# A helical minibinder on ribosomal protein bL21

The surface covered by the binder was a set of β-strands and adjoining loops on bL21, a protein of the bacterial large ribosomal subunit. It combined exposed nonpolar side chains with polar and charged ones.

Target sequence: MFAIVQAGGRQEKVVPGTVIVVDRIDAEPGSEYTFDRVLLIEQADGAVVTGAPFVKGATVTGVIEKQTQAKKIRVFKTKRRKHFKKAQGHRTQQTRVKVTAING

Starting binder, 89 residues: GERERERERKREALRILRELFRKAEEKYSRGELSEKEFERFFRELIEKASKFLPPEIVRLFYFMYKEAKPEDYYETFSIIFEFIERRLA

In silico complex, binder last:
Amino acid sequence: MFAIVQAGGRQEKVVPGTVIVVDRIDAEPGSEYTFDRVLLIEQADGAVVTGAPFVKGATVTGVIEKQTQAKKIRVFKTKRRKHFKKAQGHRTQQTRVKVTAING
Amino acid sequence: GERERERERKREALRILRELFRKAEEKYSRGELSEKEFERFFRELIEKASKFLPPEIVRLFYFMYKEAKPEDYYETFSIIFEFIERRLA
């Protein structure tokens, strides 16, 4: 049994025990979190429930493990008009969530 | 019989899709999986696989394709490919 969920701008294939990284969720580690944008569920017997685009009434629950930060992304621009390099960085706040159940 | 011919069609499609996935992986590893390349790979994947899939799943894959951002193209393609691979294997 697995599900595909829409988490922000990306999709994740999950089973109970999968850890996914999503945009920051303001909650303490140990808190329960529910994903309600479920694209697809495949049952253990192979039956597929397909969203249009989301499966109505389906959820994926998880537990928040910790808050993290994405690594800085360096962007280089050419100097000497065309070869100038300028490093730019930013941090995206993220949350690690361990999936505990697929409800659907 | 018909069941054997269908298995042969699935095996052939699977070979083609696996090669397509390998090519997408090469582009990704070189940082070359652009929007144009992602569109080409997705279109080819659907062209080869759609006759083995329910129409609602094909529509969902188009939704996933349209929602994908550049940093997630390979992951989105991988999820779709792996789903198809399991059904054809």

Binder helix 3 lay across target L39, L40, T50, P53 and F54. Helix 4 ran from target R10, Q11 and E12 toward F2, E42 and V48. All structures and binding effects here were model predictions, and experiments might show something different. Each variant was compared with the parent sequence, meaning the best design up to that point.

## The two contacting helices

The first substitution was F63I, in helix 3, where the binder's phenylalanine rested on target L39, P53 and F54. Relative to the parent sequence, F63I was predicted to bind far worse. No reliable bound arrangement emerged. Isoleucine is nonpolar too, but its short, branched side chain probably could not replace a broad ring against these residues.

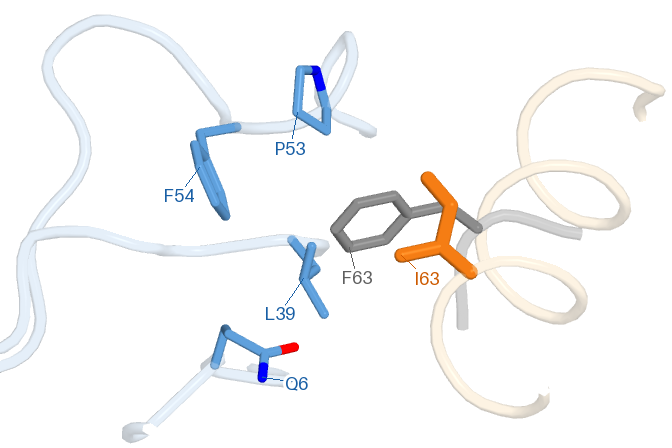
F63I near target Q6, L39, P53 and F54, with the old side chain gray, the new one orange and target residues blue. Only one of the repeated predictions is pictured each time, with dashes for its possible hydrogen bonds; the text goes by what most predictions agree on, which may be fewer bonds.

R86M, in helix 4, replaced an arginine that formed a salt bridge with target E42 but also lay near the positive target K13. When this substitution was made, predicted binding stayed about level, and the parent was kept. Methionine only grazed target F2, K13 and E42. Losing an attraction and a repulsion together may have left little net change.

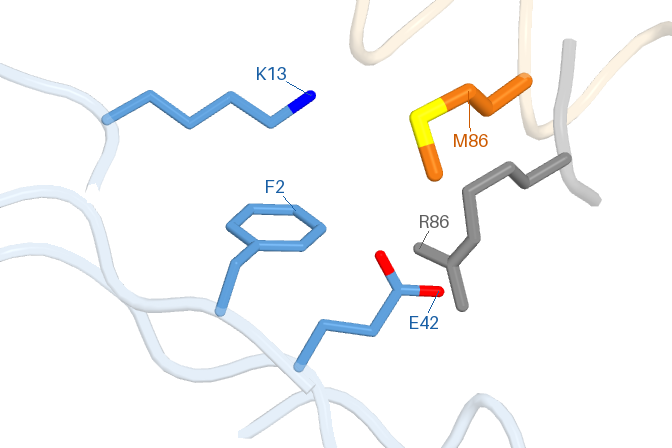
R86M with target F2, K13 and E42.

F83W enlarged a helix 4 ring that sat against target F2, L40 and V48. The variant bound better in the prediction and became the parent sequence. Tryptophan kept those contacts and added a hydrogen bond to target E42, while binder R87 gained one to the backbone of target G46. An indole offers both a nonpolar face and an NH donor, which plausibly suited a greasy patch bordered by a carboxylate.

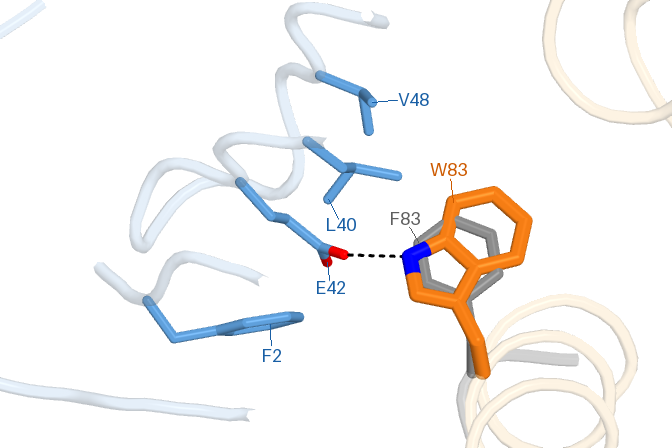
F83W with target F2, L40, E42 and V48.

## Along helix 3

L60E put a charge in place of a leucine that contacted target L39, L40, T50 and P53. With L60E in place, the binder was predicted to fall far short of the parent. The complex could not be modelled with confidence. Burying a carboxylate among largely nonpolar groups is costly, and the leucine's fit was presumably lost as well.

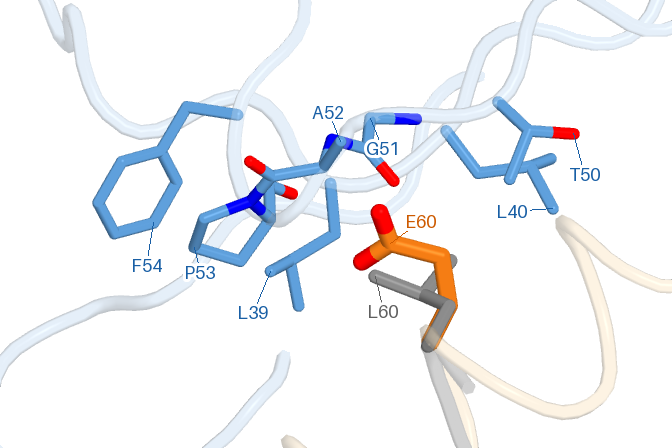
L60E, laid onto the earlier design's pose, with target L39, L40, T50 and P53 among the residues shown.

E67S shortened a glutamate that only brushed target Q6, G9, Q11 and R37. When it was introduced, computed binding was essentially unchanged, so the parent stayed. Serine still skimmed the first three, and binder D72 gained a salt bridge with target R10. Position 67 seemed too loosely engaged for this change to matter.

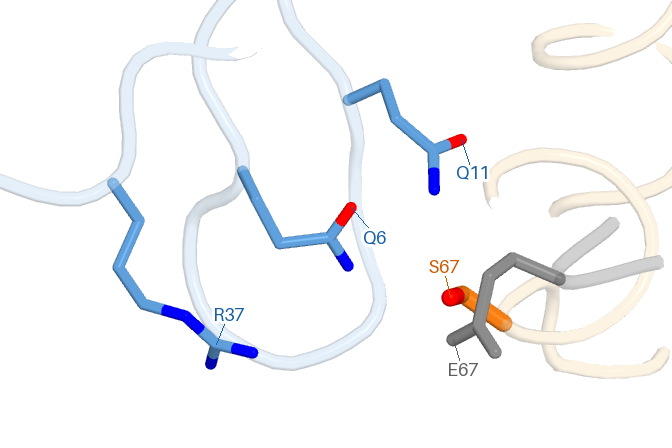
E67S with target Q6, Q11 and R37.

## Helix 4 beside target R10 to E12

E75W replaced a binder glutamate that, in the current parent, lay close to the like-charged target E12. In predicted binding, the variant was improved, and E75W was carried forward. Tryptophan leaned on target R10 and hydrogen-bonded to the backbone of target Q11. Relief of repulsion, the new contacts or both could have accounted for the gain.

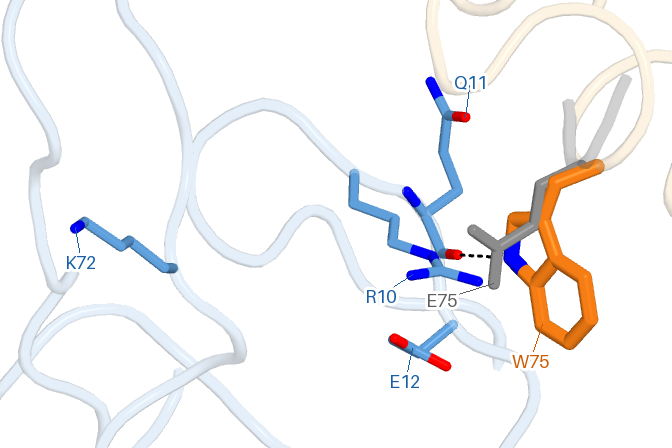
E75W with target R10, Q11, E12 and K72.

Next door, T76D altered a threonine that hydrogen-bonded to target Q11. Relative to the parent sequence, it was expected to bind worse, and it was discarded. Aspartate still touched Q11 but lacked the hydrogen bond, and a new contact between binder I79 and target I4 did not compensate. A hydroxyl can donate a hydrogen bond whereas a carboxylate only accepts, which may explain the loss.

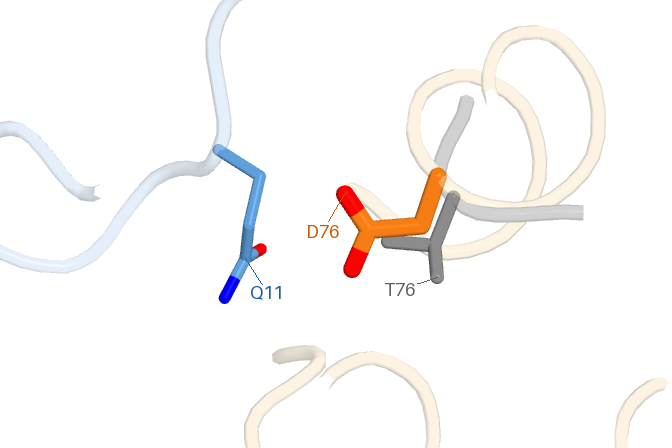
T76D with target Q11.

## Helix 3 over target L39 to F54

F63Y added a hydroxyl to the binder ring lying on target L39, P53 and F54. Making this substitution left predicted binding about where it was, and phenylalanine was retained. Tyrosine preserved the same contacts. Set beside F63I, this suggested that the aromatic ring mattered and that its tip had room for a polar group.

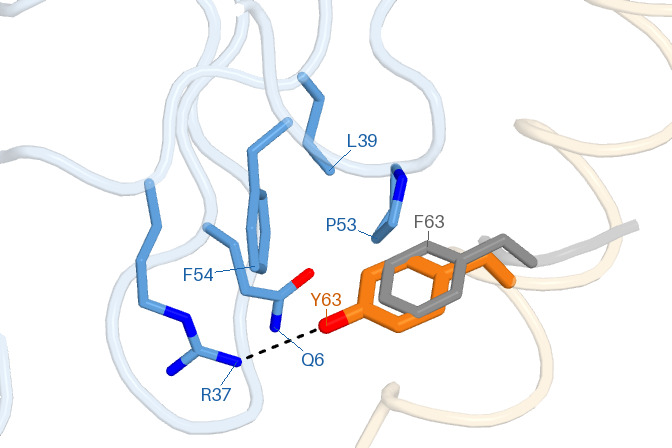
F63Y with target Q6, R37, L39, P53 and F54.

I57M changed a helix 3 isoleucine that touched target T50. The variant bound about equally in the model and was not adopted. Methionine reached target L40 as well as T50. The extra contact brought no clear benefit, perhaps because a flexible side chain pays a price for being held still.

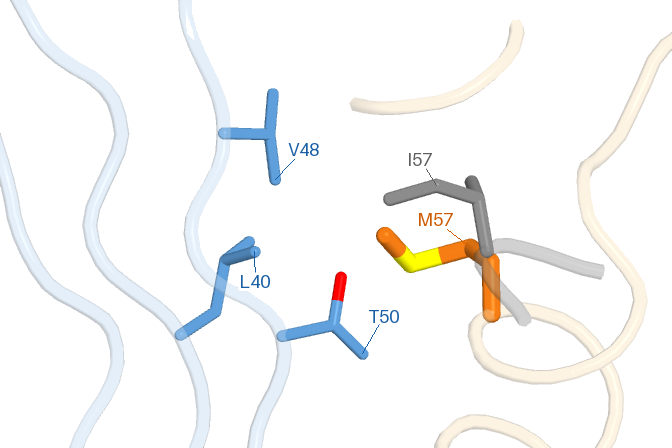
I57M with target L40, V48 and T50.

## The patch around target L40 and E42

R87Q, near the end of helix 4, replaced an arginine that made a salt bridge with target E42 and a hydrogen bond to the backbone of target G46. With glutamine in place, the binder was predicted to underperform the parent, which was kept. Glutamine made only glancing contact with E42, and binder R86 lost its contact with target F2. Arginine's charge and reach were probably both useful here.

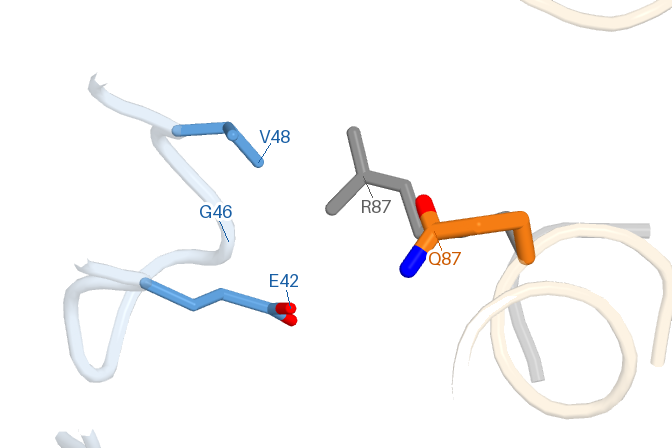
R87Q with target E42, G46 and V48.

L60A trimmed the helix 3 leucine that lay on target L39, L40, T50 and P53. When it was introduced, modelled binding was greatly weakened, and the variant was dropped. Alanine had no stable contact with the target. Binder I57 moved from target T50 to V48, binder M64 picked up target I4, and binder W83 lost target L40. Since no charge was added, the loss of leucine's bulk seemed enough to unsettle both helices.

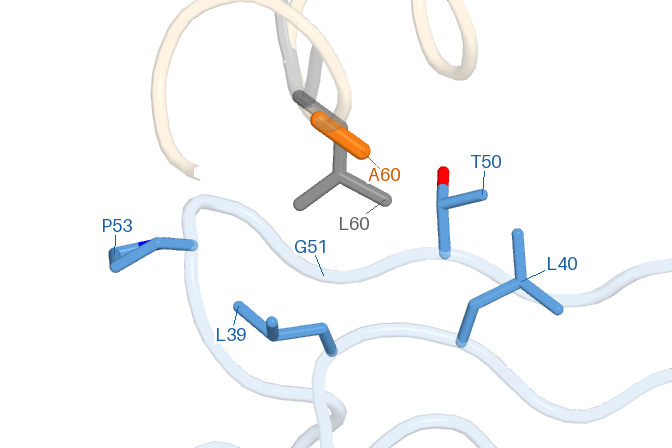
L60A with target L39, L40, T50, G51 and P53.

R87N placed a short amide where the binder's arginine had engaged target E42 and G46. Its predicted binding was impaired, so arginine stayed. Asparagine held no lasting contact with the target. This agreed with R87Q: neither neutral amide appeared able to stand in for the long cation.

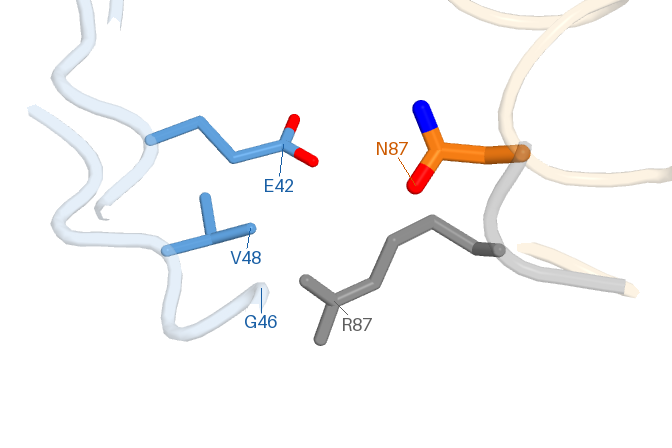
R87N with target E42, G46 and V48.

R86F replaced the neighboring arginine, which by now rested on target F2 and still paired with target E42. Relative to the parent sequence, it was computed to bind far worse and was set aside. Phenylalanine scarcely met E42, and the F2 contact was gone. Loss of charge alone was an incomplete explanation, because methionine had been tolerated. The rigid ring may have fitted poorly, or the arginine may have mattered more in this later parent.

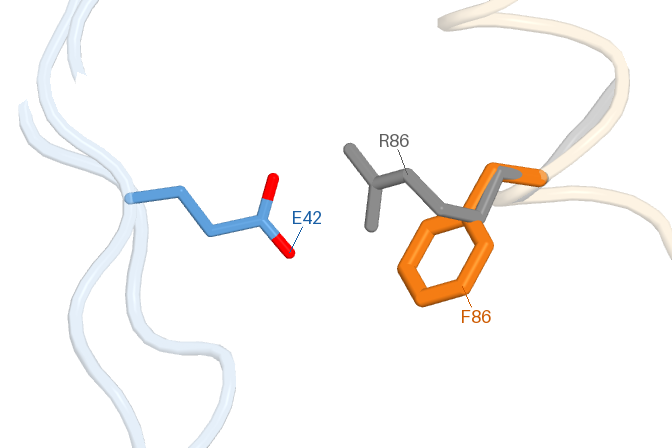
R86F with target E42, the old binder being laid onto the new pose.

## Target loops around P53 and R10

L60I kept the size of the binder's leucine but moved its branch point, at the site touching target L39, L40, T50 and P53. With this change, predicted binding went down, though less than with glutamate or alanine, and leucine was retained. Isoleucine contacted target T50, G51 and P53 but missed L39 and L40. Binder W83 again lost target L40, and binder M64 gained target I4. The site apparently selected for shape as well as nonpolar bulk.

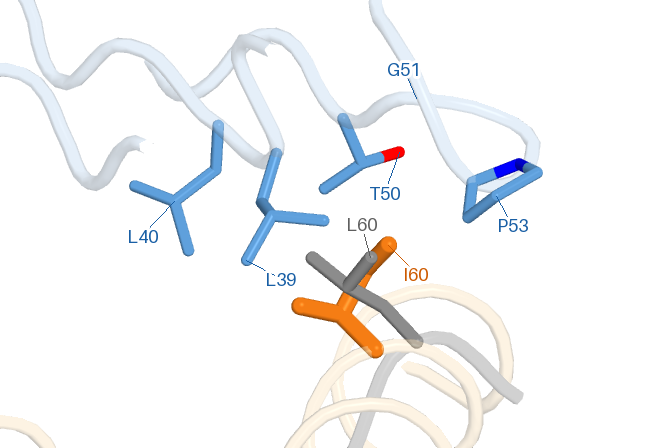
L60I with target L39, L40, T50, G51 and P53.

F63G removed the binder side chain that covered target L39, P53 and F54. The variant bound far worse in the prediction and was not kept. Glycine made no persistent contact, and binder E56 lost its hold on target T50. The missing ring was the likely cause, in keeping with the other substitutions here, although glycine also tends to destabilize helices.

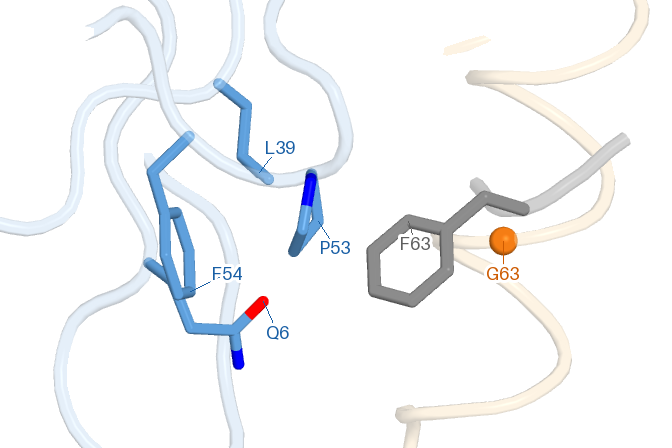
F63G with target Q6, L39, P53 and F54.

W75N put a small amide in place of the binder tryptophan that touched target R10 and hydrogen-bonded to the backbone of target Q11. With W75N in place, the binder was predicted to outperform the parent, and it became the new parent sequence. Asparagine kept both interactions. Binder K69 gained contact with target G9, and binder I79 with target I4 and E12. The large ring was evidently dispensable, and a smaller donor may have let its neighbors settle closer.

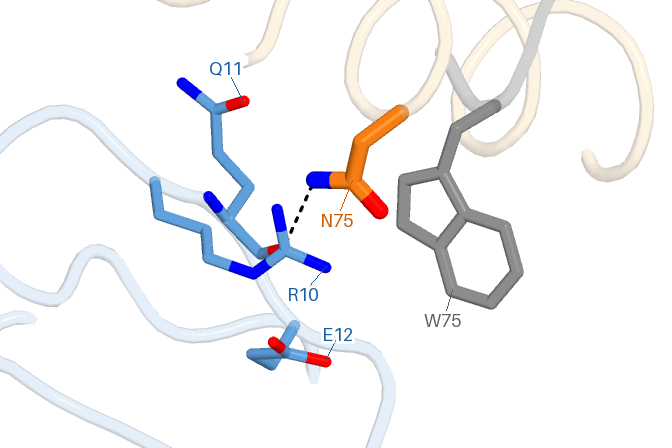
W75N with target R10, Q11 and E12.

## What this surface wanted

The best design overall carried F83W and E75N, the latter reached by way of tryptophan. Its interface was modelled with confidence, and it was predicted to bind far better than the starting binder.

Final binder: GERERERERKREALRILRELFRKAEEKYSRGELSEKEFERFFRELIEKASKFLPPEIVRLFYFMYKEAKPEDYYNTFSIIFEWIERRLA

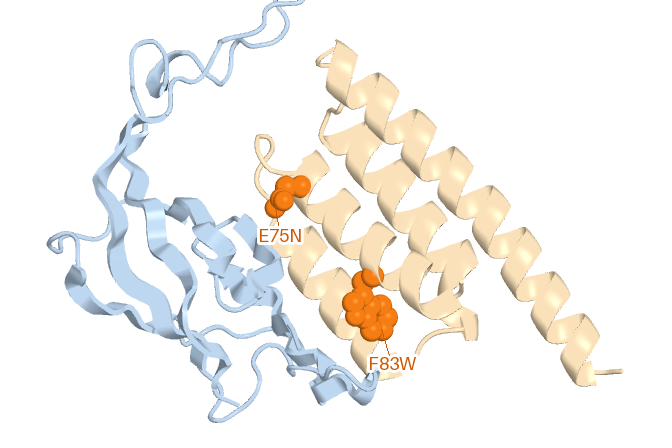
The final complex, with the target pale blue, the binder pale orange and the side chains that differ from the start as orange spheres.

On helix 3, the predictions favored leucine at binder position 60, against target L39, L40, T50 and P53, and phenylalanine or tyrosine at 63, against target L39, P53 and F54. Binder positions 57 and 67 tolerated the substitutions tried.

On helix 4, they favored a neutral hydrogen-bonding residue at 75, preferably the compact asparagine, and threonine at 76, both engaging target Q11. Tryptophan at 83 joined the target's F2, L40 and V48 patch to E42. Arginines at 86 and 87 paired with that same glutamate, although 86 accepted methionine in the starting design.

The choices to avoid, according to the predictions, were acidic residues at binder positions 60, 75 and 76, small or β-branched residues at 60 and 63, phenylalanine at 86, and neutral amides at 87.